# Lecture Notes: Designing a Minibinder against an Ergosterol Biosynthesis Protein

The target is an ergosterol biosynthesis protein from Venturia; the sequence shown may be one domain of it.

Target sequence: MSAPLLFKIASAINAISIPGHLVMGLNKVYPSLRLLGDEKHAGALAGARNSWDNVHVLLLVNAILNYQWSQIGGPRTQGEKIIVLAMFLAGLPSSFRYFKAKEYGGVGPMLIAPASTLIGMLMSN

Starting minibinder sequence: MLTQEMLQEVLEKYFAAKAAADKAYDNPDDPELRKEFTDKLKEHVKALNRVFEKLLPPEIVKIMMSS

In silico complex, binder last:
């Protein structure tokens, strides 16, 4: 398993998670958020919907970054290395929450992809 | 290996699927809007699969698509 392949795997997991995230949104998340449709909860609904939808951007950014890292041999700058570490660390509690909720598809982009990126980075140092 | 045209297609199909998802969310009782989302999503996935076929070893692509 080479570092370029690990970055490509991370890129692919992030990218395929975009349509999966859209499906989960429409099938599970959005209907449940609609139950908060009272005006008293408008701020929480907006926050939750915005957070859900902004994850599509995060998945896209991570897919692009990992693709680029697969082409150049890994993260180059300290800022990029901080991004890799931050995504891995933030992904741990997110993955545990998805696992506990039996939403196992969330473990891919939240744990497997960031772990693949991190291992690829460590191999390229 | 990736062309600008391939990336542009992935993005266009994403935005089409996202817009269709938003419409389906705003009109939850309209099955036609849900079907439109499904159709746009399929086109987005097809665009992604073309990218995956260029980037990954064939055996990895087969595993990912056979789930």
């Amino acid at each position: 398993m080479s570092a370029p392949l690990l970055f490509k795997i991370a890129s692919a997991i992030n990218a395929i998670s975009i349509p999966g995230h859209l499906v989960m949104g429409l099938n599970k998340v959005y209907p449940s958020l609609r139950l908060l449709g009272d005006e008293k909860h408008a701020g929480a609904l907006a926050g939750a919907r915005n957070s859900w939808d902004n994850v599509h951007v995060l998945l896209l950014v991570n897919a692009i970054l990992n693709y680029q890292w697969s082409q150049i041999g890994g993260p180059r700058t300290q800022g990029e290395k901080i991004i890799v570490l931050a995504m891995f660390l933030a992904g741990l509690p997110s993955s545990f929450r998805y696992f506990k909720a039996k939403e196992y598809g969330g473990v891919g982009p939240m744990l497997i992809a960031p772990a693949s990126t991190l291992i690829g980075m460590l191999m390229s140092n | 290996m990736l062309t600008q045209e391939m990336l542009q297609e992935v993005l266009e199909k994403y935005f089409a699927a996202k817009a269709a998802a938003d419409k389906a969310y705003d009109n939850p009782d309209d099955p036609e809007l849900r079907k439109e989302f499904t159709d746009k999503l399929k086109e987005h996935v097809k665009a992604l699969n073309r990218v995956f076929e260029k980037l990954l070893p064939p055996e990895i692509v087969k595993i990912m698509m056979s789930s």

Every structure and every binding outcome below was computed, and none was tested in the laboratory.

## 1. Leucine 11 to phenylalanine, lysine 18 to isoleucine, arginine 34 to phenylalanine

This triple mutant of the starting design, the first parent, was thought to be about as able to bind the target as before, so the parent was kept. In the parent, Leu11 and Lys18 on the binder's helix 1 met the target's Leu60 and a Leu22/Asp53/His56 group, and Lys18 formed a salt bridge with Asp53. Arg34 on helix 2 lay against Leu26 and hydrogen-bonded to Asn27. In the mutant, Phe11 also reached Ile64 and Ile18 kept Leu22 and His56, but the salt bridge was gone and Phe34 made only slight contact with Asn27. Added greasy contact may have offset the lost polar ones.

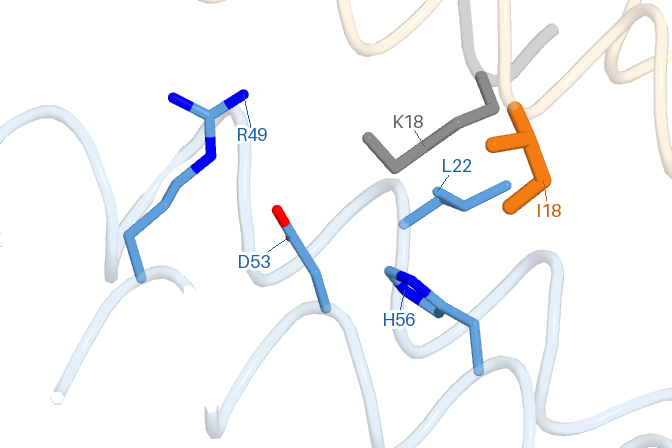
Lysine 18 to isoleucine, with the old side chain in gray, the new one in orange and the target's Leu22, Arg49, Asp53 and His56 in blue. The close-ups each come from a single predicted structure, whose polar contacts are dashed; the text follows the consensus of the predictions, so the two can differ.

## 2. Lysine 18 to tyrosine

Given this single substitution, the mutant was expected to roughly equal the parent in binding the target, and it was not carried forward. Lys18 had its salt bridge with the target's Asp53, but also sat near the like-charged Arg49. Tyr18 still touched Leu22 and Asp53, and swapped the salt bridge for a hydrogen bond to Asp53. A neutral side chain that can still hydrogen-bond probably made up for the lost charge.

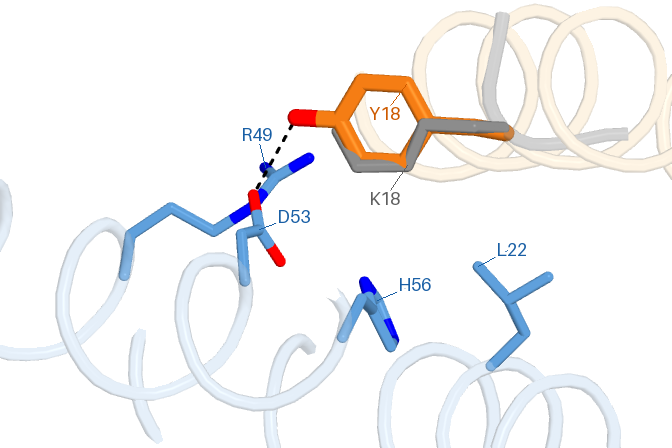
Lysine 18 to tyrosine, shown with the target's Leu22, Arg49, Asp53 and His56.

## 3. Methionine 1 to valine

When this substitution was introduced into the parent, predicted binding held about steady, and the parent stayed as it was. Met1, in the loop at the binder's start, had made only marginal contact with the target's Tyr67. Val1 did much the same, with a light touch on Gln71 as well. A position with so little contact probably had little to lose or gain.

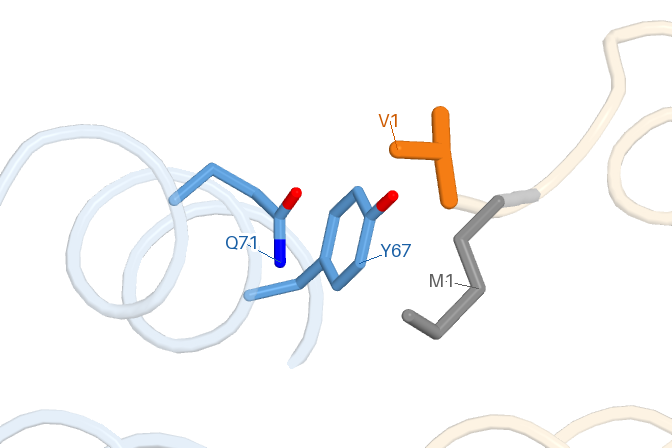
Methionine 1 to valine, shown with the target's Tyr67 and Gln71.

## 4. Arginine 34 to leucine, phenylalanine 37 to lysine, leucine 41 to glycine, phenylalanine 52 to threonine

Scored against the target, this quadruple mutant showed a large predicted loss in affinity and was dropped. All four residues lie on the binder's helix 2. In the parent, Phe37 rested on the target's Leu22, Val23 and Leu26, Leu41 on Pro19 and Leu22, and Phe52 on Ala12, Ala15 and Ile16, while Arg34 met Leu26 and Asn27. The mutant's placement could not be modelled reliably, so its new contacts are unknown. Swapping large greasy side chains for a charged, an absent and a small polar one probably stripped the helix of its grip, though the four effects cannot be separated.

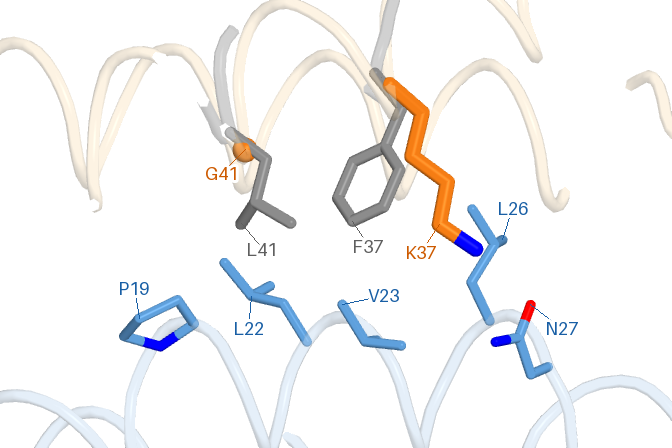
Phenylalanine 37 to lysine and leucine 41 to glycine, with the mutant laid onto the earlier design's pose beside the target's Pro19, Leu22, Val23, Leu26 and Asn27.

## 5. Tyrosine 14 to lysine, lysine 18 to valine, proline 28 to leucine, leucine 41 to alanine

With these four substitutions, the binder was predicted to bind the target far less avidly, and the parent was kept. Tyr14 on helix 1 had nestled among the target's Ile18, Leu22 and His56, Lys18 had paired with Asp53, Pro28 had touched Arg34, and Leu41 had covered Pro19 and Leu22. Again, no trustworthy pose emerged for the mutant. A charged lysine in place of Tyr14 would suit Ile18 and Leu22 poorly, which may be part of the cause, but the set was tried only as a whole.

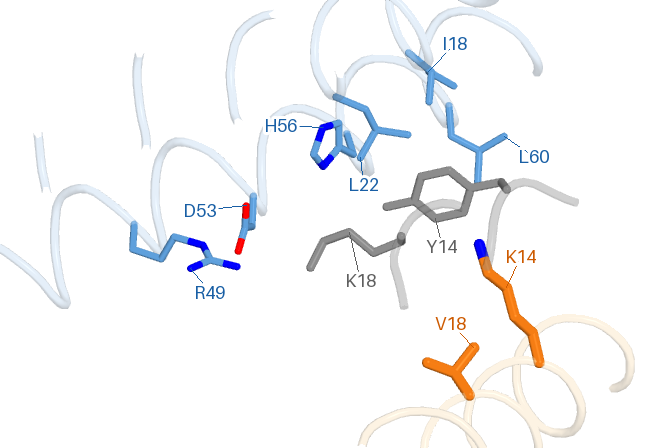
Tyrosine 14 to lysine and lysine 18 to valine, with the mutant laid onto the earlier design's pose beside the target's Ile18, Leu22, Arg49, Asp53, His56 and Leu60.

## 6. Leucine 56 to phenylalanine

Predicted affinity for the target was about unchanged after this substitution, and the parent remained in place. Leu56, in the loop after helix 2, had touched only the target's Lys8. The larger Phe56 reached Leu5, Lys8, Ile9 and Ala12, while the neighboring Pro57 lost its contact with Leu5. The extra contact did not show up as a predicted gain, and the contacts do not fully explain why.

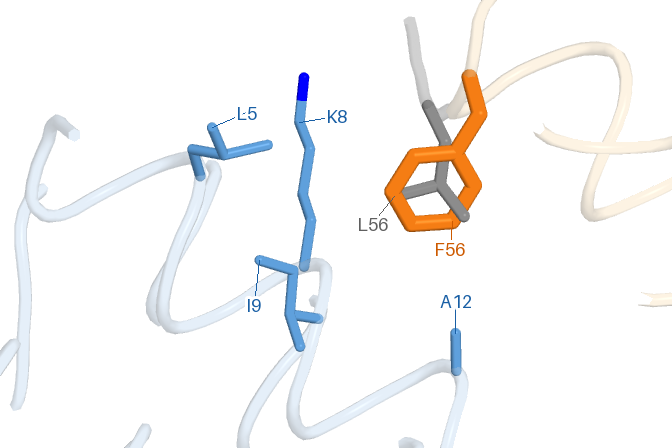
Leucine 56 to phenylalanine, shown with the target's Leu5, Lys8, Ile9 and Ala12.

## 7. Alanine 24 to methionine, tyrosine 25 to serine, arginine 34 to lysine, leucine 56 to valine

This quadruple mutant was thought to be about as able to bind the target as its parent, which was retained. Met24 kept Ala24's contact with the target's Leu26. Ser25 kept Tyr30 and the backbone hydrogen bond to Arg34, but lost Tyr25's contact with the Arg34 and Arg49 side chains. Lys34 and Val56 had no lasting contact with the target. The binder also settled differently, with Leu7 now against Ile64 and Ala21 against Leu26. These new contacts may have balanced the losses.

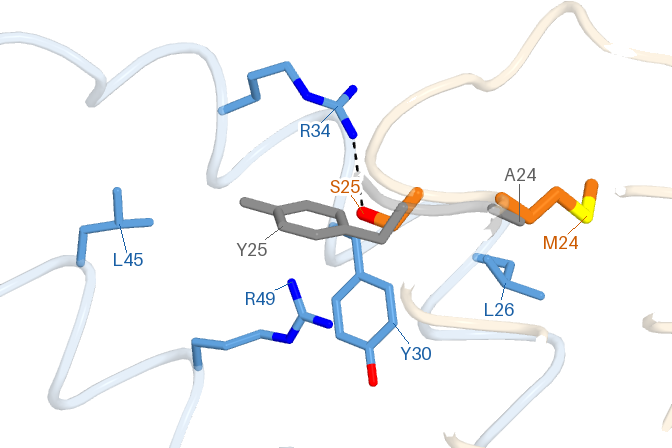
Alanine 24 to methionine and tyrosine 25 to serine, shown with the target's Leu26, Tyr30, Arg34, Leu45 and Arg49.

## 8. Methionine 64 to leucine

Given this single substitution, the mutant was expected to surpass the parent in binding the target, and it became the new parent. Met64, on the binder's helix 3, had rested on the target's Ala12; Leu64 lay against Ile13 instead. Nearby, Ile60 now met Ile9 and Met65 met Ile16. The gain may owe more to this wider greasy contact along helix 3 than to residue 64 alone.

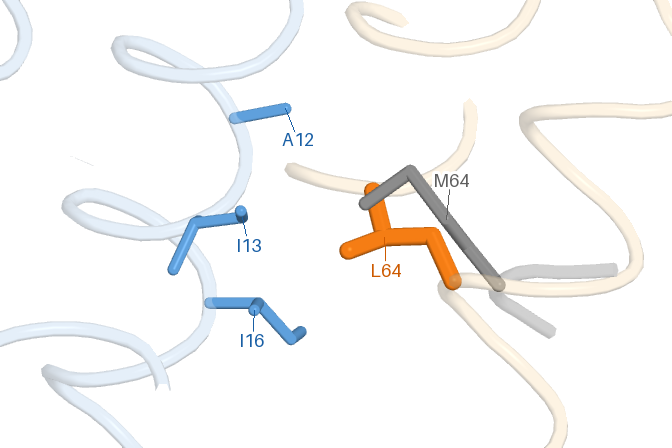
Methionine 64 to leucine, shown with the target's Ala12, Ile13 and Ile16.

## 9. Lysine 54 to isoleucine, leucine 56 to methionine

When both substitutions were introduced into the parent, predicted binding improved, and both were carried forward. Lys54, in the loop after helix 2, had made no lasting contact; Ile54 sat against the target's Ala12 and Ile16. Residue 56 moved from Lys8 and Ile9 to Ile16 and Pro19. The binder shifted as a whole, bringing Leu7 to Ile64 and Phe52 to Leu60, while Lys18 lost His56. Trading an idle charge for a greasy side chain beside Ala12 and Ile16 probably helped, though the pair was not split.

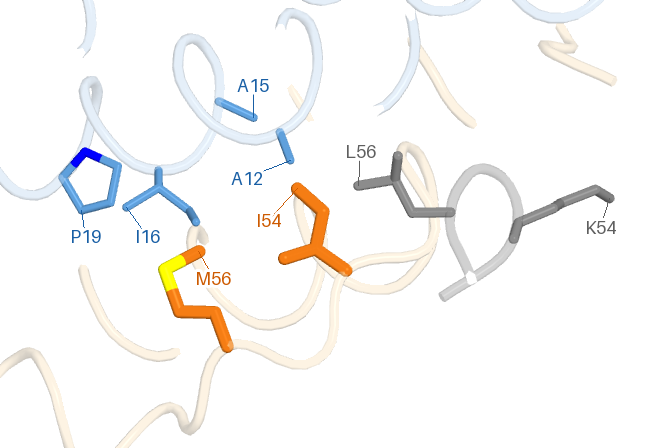
Lysine 54 to isoleucine and leucine 56 to methionine, with the old binder laid onto the new pose beside the target's Ala12, Ala15, Ile16 and Pro19.

## 10. Leucine 7 to phenylalanine, aspartate 22 to asparagine, tyrosine 25 to phenylalanine, leucine 41 to histidine

Scored against the target, this quadruple mutant showed a large predicted loss in affinity, so the parent stood. In the parent, Leu7 touched the target's Ile64, Asp22 formed a salt bridge with Arg49, Tyr25 hydrogen-bonded to the Tyr30 backbone and to Arg34, and Leu41 covered Pro19 and Leu22. The mutant's pose was too uncertain to read. Neutral asparagine cannot keep a salt bridge with Arg49, which may have contributed, but no one substitution can be blamed.

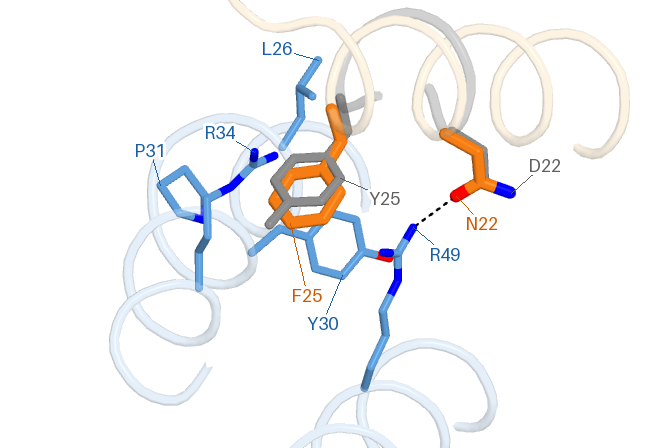
Aspartate 22 to asparagine and tyrosine 25 to phenylalanine, shown with the target's Leu26, Tyr30, Pro31, Arg34 and Arg49.

## 11. Lysine 35 to glutamate, glutamate 36 to asparagine, lysine 42 to isoleucine, histidine 44 to phenylalanine

With these four substitutions on helix 2, the binder was predicted to bind the target more avidly, and all four were carried forward. Residues 35, 36 and 42 had no lasting contact with the target before or after. His44 had only grazed Ile18, whereas Phe44 lay against Ile18, Pro19 and Leu22. The larger, greasier ring at 44 is the likeliest source of the gain, although the other three changes were never removed together to check.

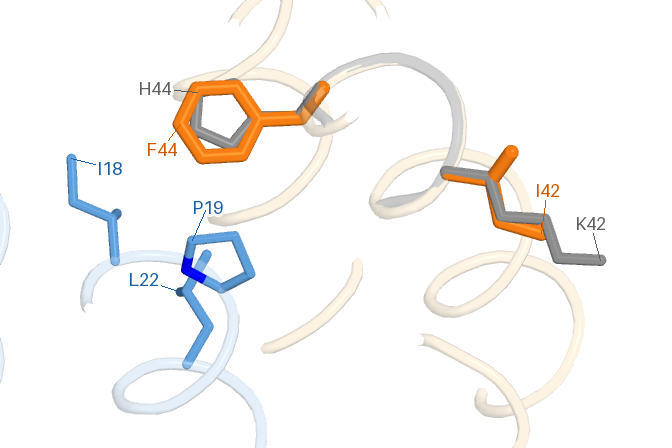
Lysine 42 to isoleucine and histidine 44 to phenylalanine, shown with the target's Ile18, Pro19 and Leu22.

## 12. Arginine 34 to asparagine, phenylalanine 37 to methionine, leucine 48 to aspartate, phenylalanine 52 to glutamate

Predicted affinity for the target was greatly reduced after these substitutions, and none was kept. In the parent, Leu48 rested on the target's Ala15 and Pro19, and Phe52 on Ala15, Leu60, Ala63, Ile64 and Tyr67. Phe37 covered Leu22, Val23 and Leu26, and Arg34 bonded to Asn27. The mutant had no dependable pose. Two acidic side chains facing such a greasy surface probably did much of the harm, but the set was not broken down.

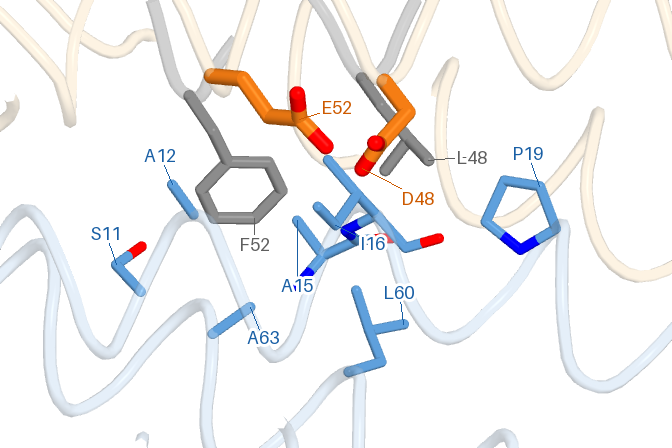
Leucine 48 to aspartate and phenylalanine 52 to glutamate, with the mutant laid onto the earlier design's pose beside the target's Ser11, Ala12, Ala15, Ile16, Pro19, Leu60 and Ala63.

## 13. Phenylalanine 37 to histidine, valine 51 to arginine, leucine 64 to serine, methionine 65 to arginine

This quadruple mutant was thought to be far less able to bind the target, and the parent was kept. His37 held on to the target's Leu26 but lost Leu22 and Val23. On helix 3, Leu64 and Met65 had both rested on Val23; Ser64 and Arg65 made only faint contacts around Val23 and Asn27. Residue 51 stayed at the margin near Tyr67. Loss of greasy contact around Val23 fits the result, without singling out one substitution.

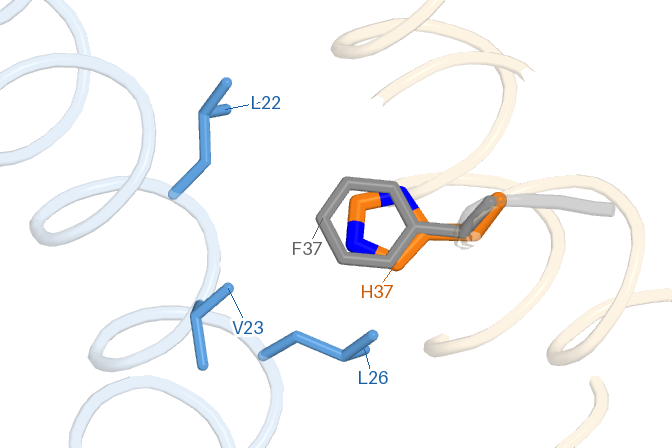
Phenylalanine 37 to histidine, shown with the target's Leu22, Val23 and Leu26.

## 14. Methionine 56 to phenylalanine, leucine 64 to methionine

Given these two substitutions, the mutant was expected to fall far short of the parent in binding the target, and it was set aside. Phe56 touched the target's Lys8, Ser11, Ala12 and Tyr67, where Met56 had met Ile16. Met64 moved from Val23 to Ala12, Ile13 and Ile16. The whole binder shifted, and Leu2 and Leu7 lost Ile64 while Phe52 lost Leu60. Those losses may outweigh the new contacts.

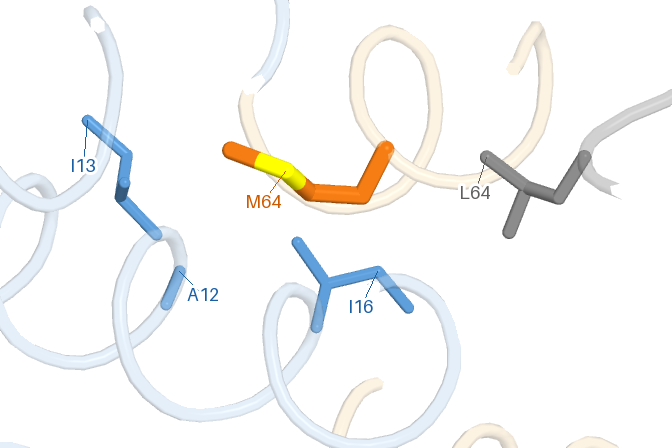
Leucine 64 to methionine, with the old binder laid onto the new pose beside the target's Ala12, Ile13 and Ile16.

## 15. Leucine 55 to aspartate, methionine 56 to phenylalanine, leucine 64 to methionine

When these three substitutions were introduced into the parent, predicted binding improved, and all three were carried forward. Phe56 kept the target's Ile16 and Met64 kept Val23, as their predecessors had. Asp55, in the loop, made no lasting contact with the target, and neither had Leu55. Since this mutant differs from the previous one only at residue 55, aspartate there made the difference in this setting. It may help hold the binder in its earlier pose, but the contacts do not show how.

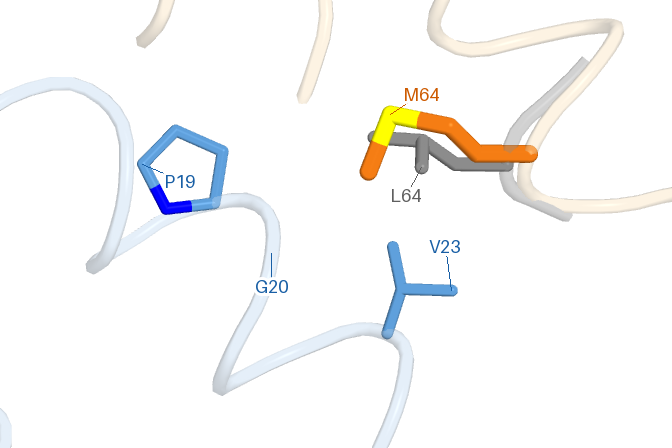
Leucine 64 to methionine, shown with the target's Pro19, Gly20 and Val23.

## 16. Asparagine 36 to glutamate

Scored against the target, this mutant showed about no predicted change in affinity, and the parent was kept. The substitution restored the starting residue at a helix 2 position that had no lasting contact with the target in either form. A side chain away from the interface probably matters little, which also suggests that Asn36 added little to the earlier gain it came with.

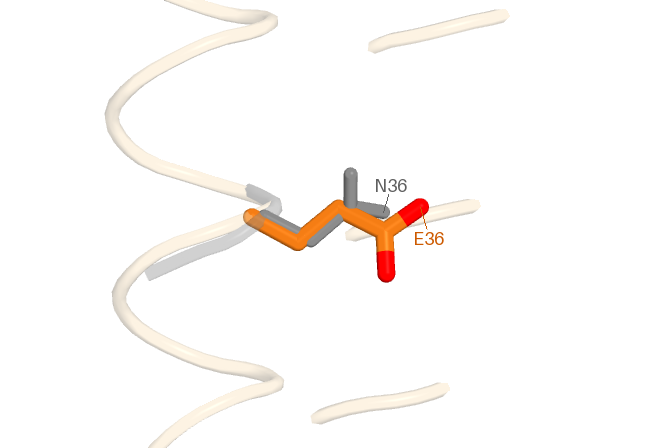
Asparagine 36 to glutamate, with no target residue close enough to be drawn.

## 17. Lysine 18 to arginine, methionine 65 to phenylalanine

With these two substitutions, the binder was predicted to bind the target less avidly, and the parent was kept. Arg18 preserved the salt bridge with the target's Asp53 but lost contact with His56. Phe65 stayed on Val23 and gained a backbone hydrogen bond to Asn27. The lost His56 contact may have counted, but the contacts alone do not settle the matter.

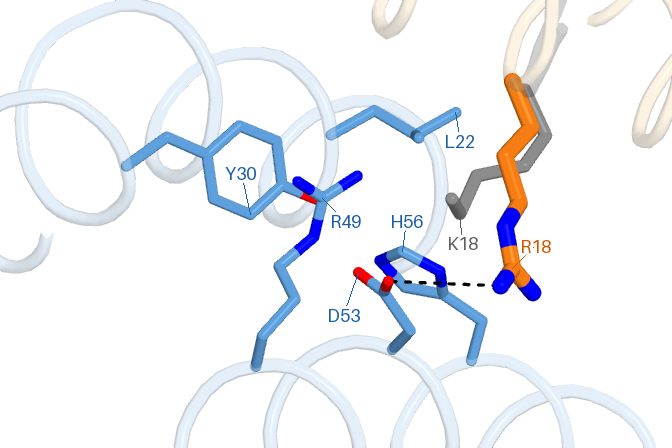
Lysine 18 to arginine, shown with the target's Leu22, Tyr30, Arg49, Asp53 and His56.

## The final design

The overall best was the mutant from section 15, predicted to bind far better than the starting design. It differs from the start by glutamate 35, asparagine 36, isoleucine 42, phenylalanine 44, isoleucine 54, aspartate 55 and phenylalanine 56; residue 64 ended as methionine, as it began.

Final minibinder sequence: MLTQEMLQEVLEKYFAAKAAADKAYDNPDDPELRENFTDKLIEFVKALNRVFEIDFPPEIVKIMMSS

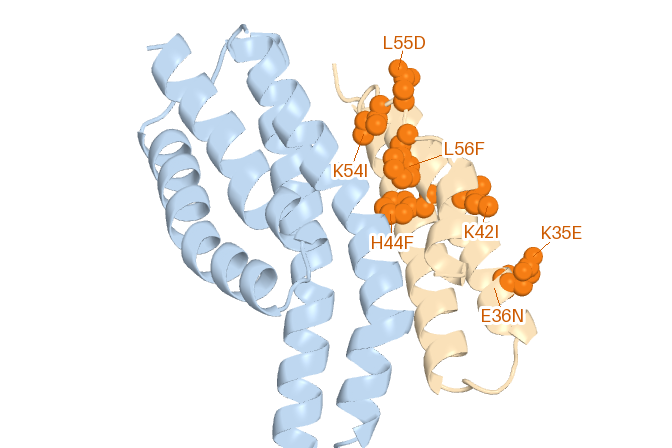
The whole final complex, with the target in pale blue, the binder in pale orange and the side chains that differ from the start as orange spheres.

## What this target wants from a binder

The predictions favor a long greasy face on helix 2. Phe37, Leu41, Phe44, Val45, Leu48 and Phe52 cover a target surface running from Ala15, Ile18 and Pro19 to Leu22 and Leu26, with Phe52 reaching Leu60 and Ile64. Large hydrophobic side chains suit these positions. Polar, charged or much smaller replacements at 37, 41, 48 and 52 appeared only in mutants with large predicted losses, always alongside other changes, so the blame stays shared.

The loop after helix 2 favors isoleucine at 54 and a greasy residue at 56, near Ala12 and Ile16. Phenylalanine at 56 depended on its surroundings: it was neutral in the starting design, and later did well only with aspartate at 55. On helix 3, Met64 and Met65 sit on Val23; leucine also served at 64, while serine at 64 and arginine at 65 came with a large loss.

Helix 1 supplies the polar partners. Asp22 pairs with the target's Arg49 and Lys18 with Asp53, though residue 18 tolerated tyrosine. Tyr14 offers an aromatic ring to Ile18, Leu22 and His56. The predictions favor keeping these, and avoiding charge against the target's greasy helices. Positions without contact, such as 36, can be neutral, but residue 55 shows that they are not always so.